# Designing a minibinder against a DUF7700 domain

The surface this binder covers is built mainly from strands of the target, a DUF7700 domain-containing protein from the Terrabacteria group. It offers exposed backbone, hydrophobic side chains and a few charged groups. All structures and outcomes described here come from computation, not measurement.

Target sequence: MVYAFIVGPVAITVRYWEEHAPNSQVEAGARVEVRRVTPVIGGHDRPGAAGWRIAPVSDGGIWRADLLELIAGDQHEPRHHYHPDFRDGDVGTRVFDPTLTADPVGWTMDHLAGLPALLVEAGAPELANEIDMAALRRALPAVRTAIVECTGPRDPATAPV

Starting binder, 82 residues: MEINLDPDSIEDFIFELVEGVDLTAGNITITRVKGKDKDGRKYDVVILIQVISENEANVAVTLRNIETGEEKLLLYKLTREN

Modelled complex:
Amino acid sequence: MVYAFIVGPVAITVRYWEEHAPNSQVEAGARVEVRRVTPVIGGHDRPGAAGWRIAPVSDGGIWRADLLELIAGDQHEPRHHYHPDFRDGDVGTRVFDPTLTADPVGWTMDHLAGLPALLVEAGAPELANEIDMAALRRALPAVRTAIVECTGPRDPATAPV
Amino acid sequence: MEINLDPDSIEDFIFELVEGVDLTAGNITITRVKGKDKDGRKYDVVILIQVISENEANVAVTLRNIETGEEKLLLYKLTREN
Repeated sequence: MVYAFIVGPVAITVRYWEEHAPNSQVEAGARVEVRRVTPVIGGHDRPGAAGWRIAPVSDGGIWRADLLELIAGDQHEPRHHYHPDFRDGDVGTRVFDPTLTADPVGWTMDHLAGLPALLVEAGAPELANEIDMAALRRALPAVRTAIVECTGPRDPATAPV
Repeated sequence: MEINLDPDSIEDFIFELVEGVDLTAGNITITRVKGKDKDGRKYDVVILIQVISENEANVAVTLRNIETGEEKLLLYKLTREN
């Protein structure tokens, strides 16, 4: 399942991800993204009960951390990497960093806690001043829980070990 | 329980859920249901409601096709005047 936490003009998304390589190898774990969110152009809000209105929101990728391990029998090899900036919707190349590999969850949470700096480095500086920092701080514990949930096996019948 | 997955039915179900949500800022609720689209395909559905204030919430709907495992994310903003 995918978790999404909207904090102003961006969402933090967390999902379980499997990447299938040649030779039947599988990399699996948590995919964490920062995505721009915008109103749907030509969309409309719709009234509902008790004065609520609902409107759809579109999204597009800015930044990604893949907290993946290569599954080979009962062995797990680190394949943690990140994509520091998307270019015209292109995720770009993988960046491998020993500090990310040493503490994948901690590294990711540190970068998410510094979301304005992350956005500047990712080429979206116009969003950095629009971040609702109070909403971000409130969401981060749930983001960490989602990341930890997505780094384990999803189903014993489909687990690689 | 099974919900229809046409856009209006999803939004109507979200309206039903939000009436039962504690609107304290920072509260997160997760609802898990089954869903079925117009072609009869079946889904696991997770609805996450993130309360921003008593007048604003964000919603994430995850649809997972139970046969293929393919996932779709739908995002919404809820607002209320008061």

The binder's first helix lies against target Arg46, Trp52 and Ile54. Its fifth strand pairs with the target backbone from Arg53 to Val57, and neighboring strands cover target Met1 to Ile6. Each step mutates the parent, meaning the best design so far.

## Step 1: N4S

What happens when Asn4, in the binder's first strand, becomes serine?

The design ranks higher, and N4S is carried forward. Neither side chain holds a steady contact with the target, although binder Ile30 now packs against target Met1. Any benefit is probably indirect, perhaps through how the binder's sheet settles.

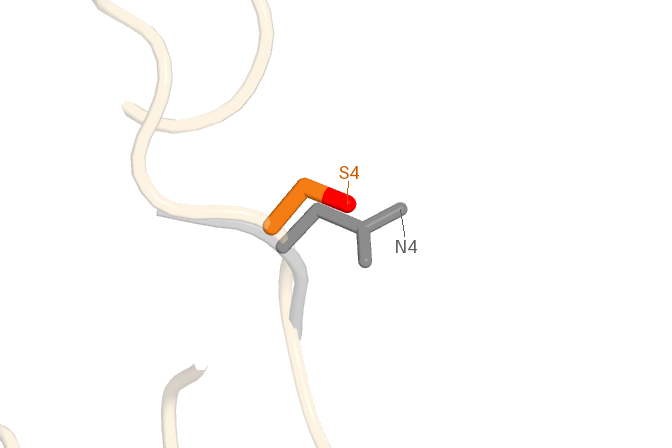
N4S, with no target residue near enough to draw; close-ups show the old side chain in gray, the new in orange and target residues in blue. The close-ups each come from a single predicted structure, whose polar contacts are dashed; the description keeps to bonds found in a majority of the models.

## Step 2: A25P

How does proline fare in place of the binder's loop residue Ala25?

It gives a poorer predicted binder, so alanine stays. Both residues only graze target Arg138. Elsewhere, binder Glu11 loses a hydrogen bond to target His44, and Ile30 leaves Met1. Proline restricts the backbone, which may shift the loop and its neighbors.

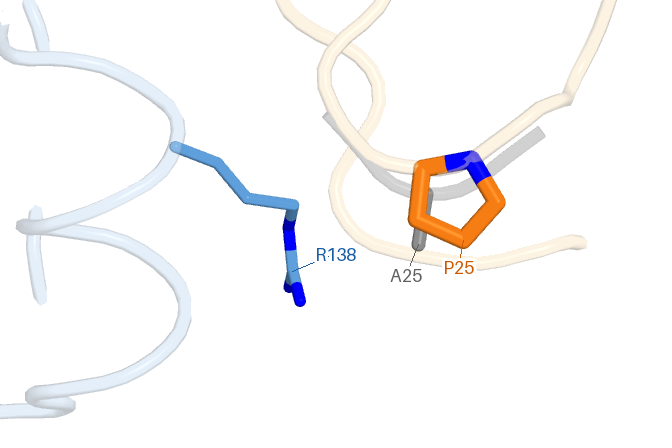
A25P beside target Arg138.

## Step 3: L75I

What if Leu75, in the binder's fifth strand, becomes its isomer isoleucine?

The design ranks far lower and is dropped. Isoleucine keeps leucine's backbone hydrogen bond to target Val57 and its packing against Val57 and Asp59, and adds a contact with Ile6. However, binder Leu73 loses target Val2, and Ile30 loses Met1. Isoleucine branches closer to the backbone, so its shape may disturb the fit despite equally hydrophobic chemistry.

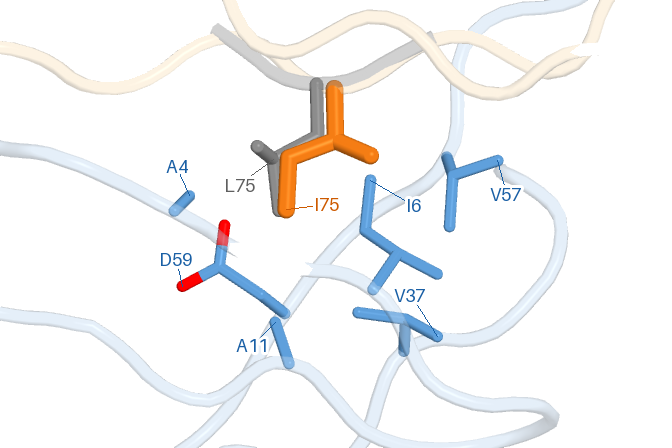
L75I among target Ala4, Ile6, Val37, Val57 and Asp59.

## Step 4: I28E/E81L

What comes of putting glutamate in the binder's second strand and leucine near its C-terminus?

The pair makes a much poorer predicted binder and is not kept. Glu28 still lies against target Phe5, but brings a charge where isoleucine offered a hydrophobic surface. Leu81 packs against target Gly51 and Arg53 and forms a backbone hydrogen bond with Gly51, which Glu81 hardly reached. The charge beside Phe5 is a plausible cost, though the two mutations cannot be separated.

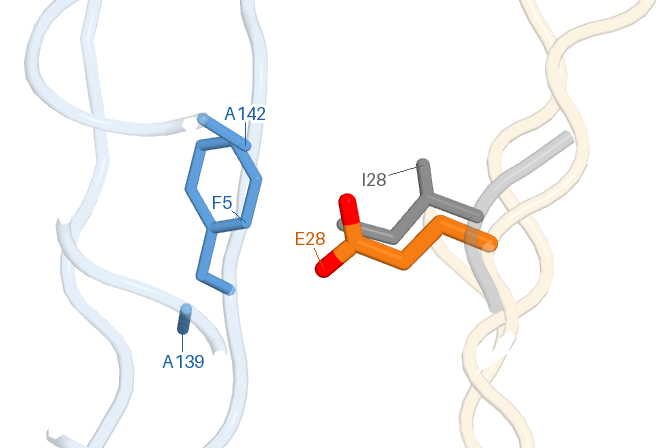
I28E near target Phe5, Ala139 and Ala142.

## Step 5: V18F/G26Y

How does the binder respond to aromatic rings at Val18 in its first helix and Gly26 in its second strand?

It ranks far below the parent, which stands. Phe18 packs against target Trp52, as valine did, and Tyr26 rests on Arg138, which glycine only brushed. The contacts do not explain the drop. Either ring might crowd its surroundings, or the backbone may need glycine's flexibility.

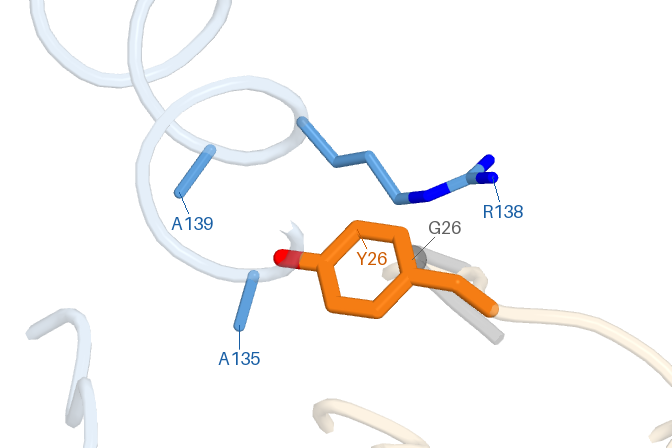
G26Y near target Ala135, Arg138 and Ala139.

## Step 6: D44L

What does replacing Asp44 with leucine do in the binder's third strand?

The result is a poorer predicted binder, and aspartate remains. Either residue makes only glancing contact with target Val161, so leucine finds little to bury itself against. Binder Glu11 also loses its hydrogen bond to target His44, for no evident reason.

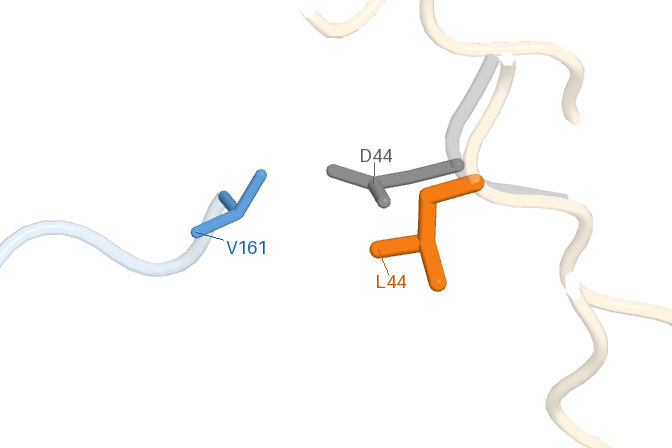
D44L beside target Val161.

## Step 7: E11W/Q50H

What follows from tryptophan at Glu11 in the binder's first helix, together with histidine at Gln50 in its third strand?

This variant ranks lower and is set aside. Glu11 formed a salt bridge with target Arg46 and a hydrogen bond with His44. Tryptophan packs against Arg46, Ile54 and Pro56 but makes neither bond. His50 gives up glutamine's packing on target Phe5 and its hydrogen bond to the Ile6 backbone. Both sites lose polar interactions, so either could be responsible.

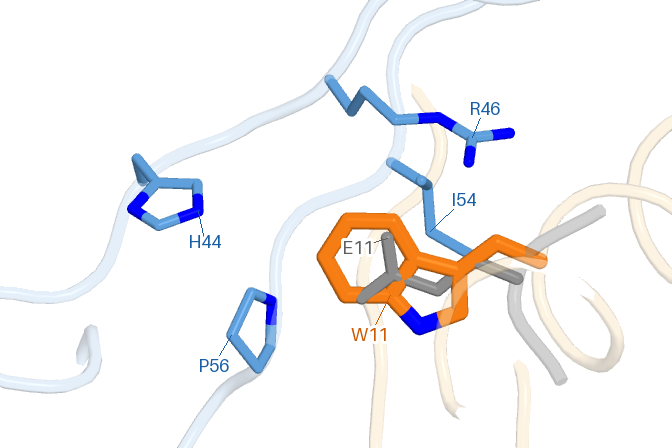
E11W with target His44, Arg46, Ile54 and Pro56.

## Step 8: I28T/E56Q

Where does the design land with threonine at binder position 28 and glutamine at 56, in the fourth strand?

It ranks below the parent and goes no further. The smaller, more polar Thr28 no longer holds on to target Phe5, while position 56 stays at the fringe of Trp52. Together with step 4, this suggests that Phe5 prefers a hydrophobic partner, although neither step changes Ile28 alone.

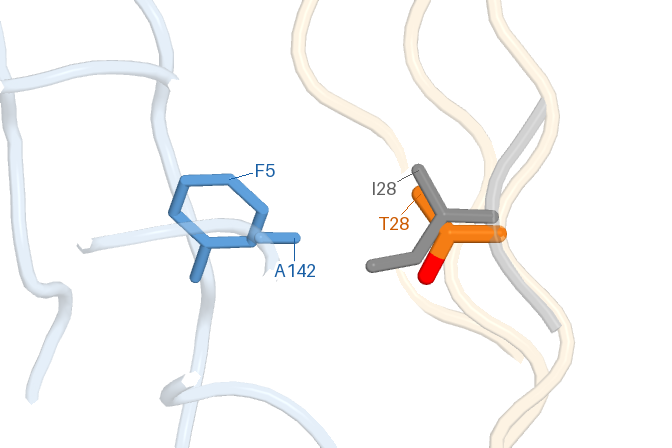
I28T near target Phe5 and Ala142.

## Step 9: R80V

What if Arg80, in the binder's closing loop, becomes valine?

The rank is about the same, and the parent is retained. Valine keeps arginine's packing against target Trp52 but loses Gly51, while binder Glu81 picks up contact with Arg53. Arginine's charge seems dispensable here, with a nonpolar surface enough to meet the tryptophan.

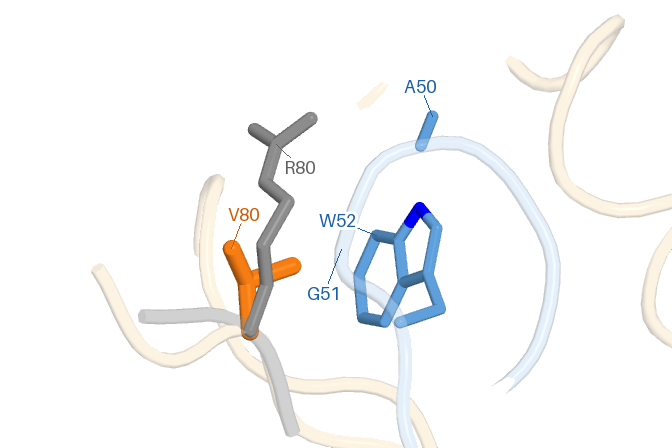
R80V beside target Ala50, Gly51 and Trp52.

## Step 10: E56K/T79K

How do lysines fare at Glu56 and Thr79, in the binder's fourth and fifth strands?

They yield a better predicted binder, which becomes the parent with N4S still in place. Lys56 scarcely meets target Trp52, like the glutamate before it, and Lys79 keeps threonine's backbone hydrogen bond to Arg53. Nearby, binder Lys77 gains a hydrogen bond to the backbone of target Gly8, while Tyr76 loses Ala55. The added positive charge may help, but neither new lysine forms a salt bridge with the target, and neither can be credited alone.

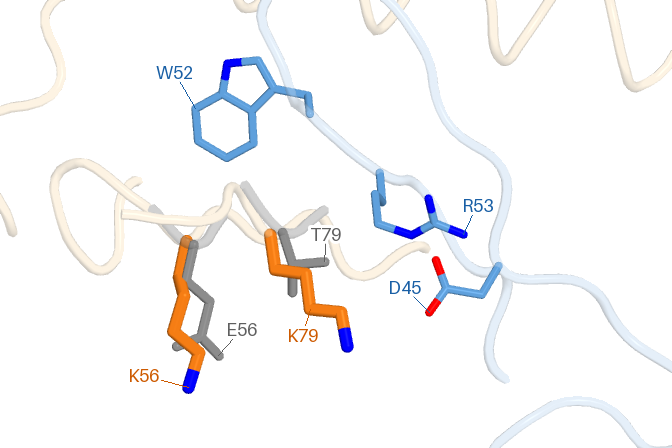
T79K and E56K near target Asp45, Trp52 and Arg53.

## Step 11: L75A/L78I

What is the effect of changing two leucines in the binder's fifth strand, to alanine and isoleucine?

The design ranks much lower, so both leucines stay. Ala75 preserves the backbone bond to target Val57 but loses the packing against Val57 and Asp59. Ile78 still contacts target Trp52 and Ile54, as leucine did. Alanine probably leaves a gap, though Ile78 may share the cost.

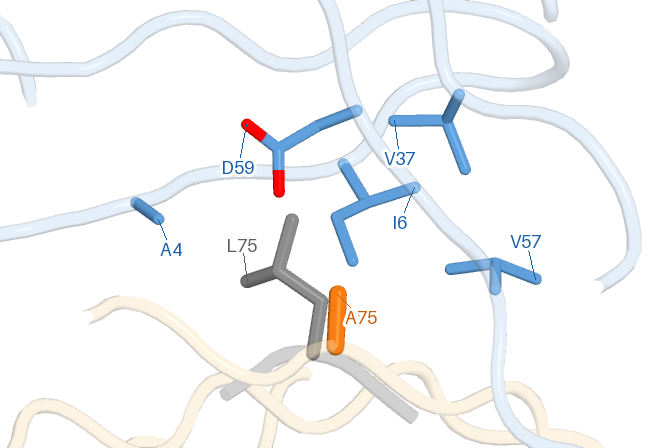
L75A among target Ala4, Ile6, Val37, Val57 and Asp59.

## Step 12: D12S/F15E

What happens when the binder's first helix takes serine at Asp12 and glutamate at Phe15?

A poorer predicted binder results, and the pair is discarded. Serine gives up aspartate's salt bridge to target Arg46. Phenylalanine spread across target Pro47, Gly48, Trp52, Arg53 and Ile54, whereas glutamate reaches only Gly48 and Ile54. A new salt bridge from binder Glu81 to Arg53 apparently cannot offset the lost charge pairing and aromatic cover.

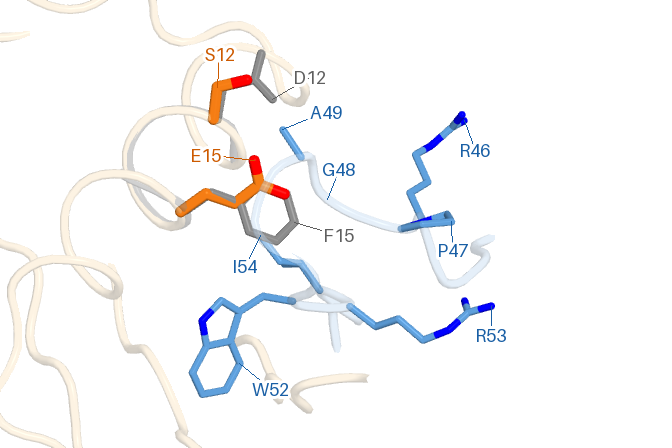
F15E and D12S facing target Arg46, Pro47, Gly48, Trp52, Arg53 and Ile54.

## Step 13: L78P

How does the binder's fifth strand respond to proline at Leu78?

The variant falls far down the ranking and is rejected. Proline still touches target Trp52 but loses leucine's contact with Ile54. It also lacks a backbone NH and fits poorly in strands, so it may distort the segment that pairs with the target.

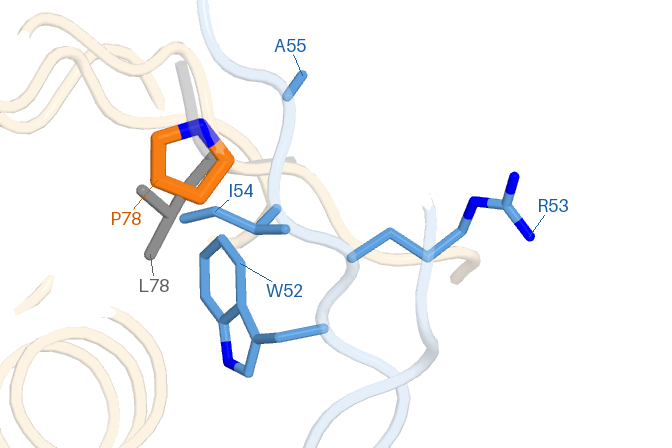
L78P beside target Trp52, Arg53, Ile54 and Ala55.

## Step 14: R32L/K77V

What if Arg32 in the binder's second strand becomes leucine and Lys77 in its fifth becomes valine?

The design ranks lower, leaving the parent unchanged. Arg32 only brushed target Ala159, and leucine has no steady contact. Val77 keeps the backbone bond to target Ala55 and the packing on Val57, but loses lysine's hydrogen bond to the Gly8 backbone. That loss may matter, as may the removal of positive charge at either site.

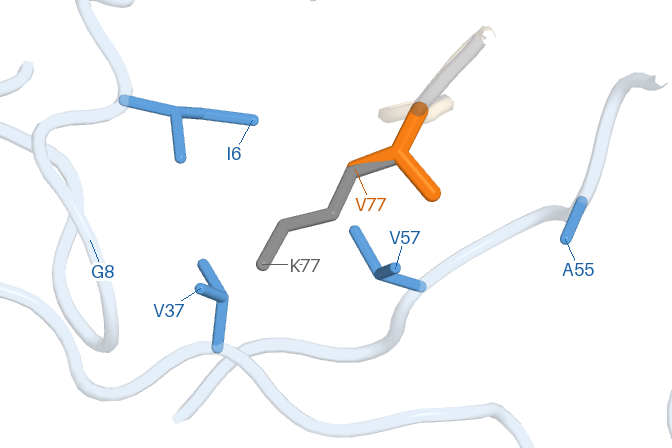
K77V with target Ile6, Gly8, Val37, Ala55 and Val57.

## Step 15: L75V

How does valine do at binder position 75?

It makes a far poorer predicted binder, and Leu75 stays. Valine retains the backbone bond and packing with target Val57 and touches Ile6, but no longer reaches Asp59. Binder Asn58 also loses its hydrogen bond to the Ile6 backbone. Alongside the isoleucine and alanine variants, this suggests that the site needs both leucine's reach and its branching pattern.

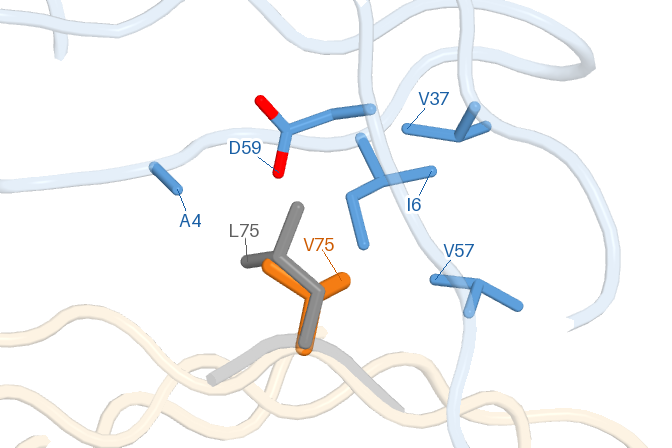
L75V among target Ala4, Ile6, Val37, Val57 and Asp59.

## The resulting design

The best design overall carries N4S/E56K/T79K. It ranks far above the start, and its interface is predicted with confidence.

Final sequence: MEISLDPDSIEDFIFELVEGVDLTAGNITITRVKGKDKDGRKYDVVILIQVISENKANVAVTLRNIETGEEKLLLYKLKREN

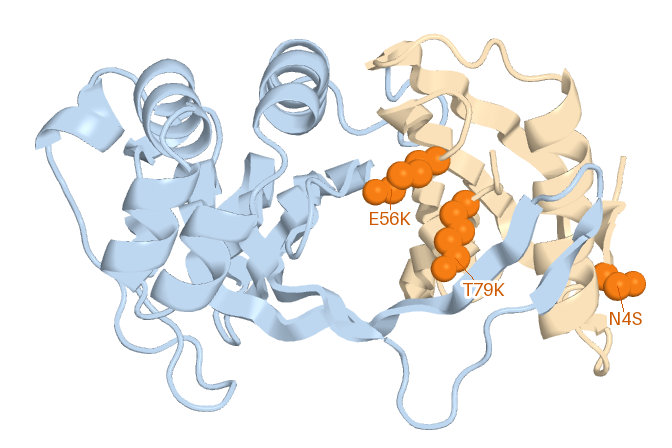
The final complex, with the target in pale blue, the binder in pale orange and side chains that differ from the start as orange spheres.

## What this target wants from a binder

The predictions favor a binder strand that pairs with target Arg53, Ala55 and Val57 through backbone hydrogen bonds from positions 79, 77 and 75. The clearest side-chain preference is leucine at 75, against target Val57 and Asp59. Leu78 covers Trp52 and Ile54, and Lys77 reaches the Gly8 backbone.

Evidence from paired mutations also favors aromatic Phe15 over target Trp52 and Ile54, acidic Glu11 and Asp12 beside Arg46, hydrophobic Ile28 against Phe5, and Gln50 bonding to the Ile6 backbone. Serine is favored at 4 and lysines jointly at 56 and 79, while position 80 accepts arginine or valine.

The models argue against shorter or beta-branched residues at 75, proline at 25 or 78, leucine at 44, and aromatic rings at 18 and 26 together. Extra contact with the target does not by itself make a better predicted binder.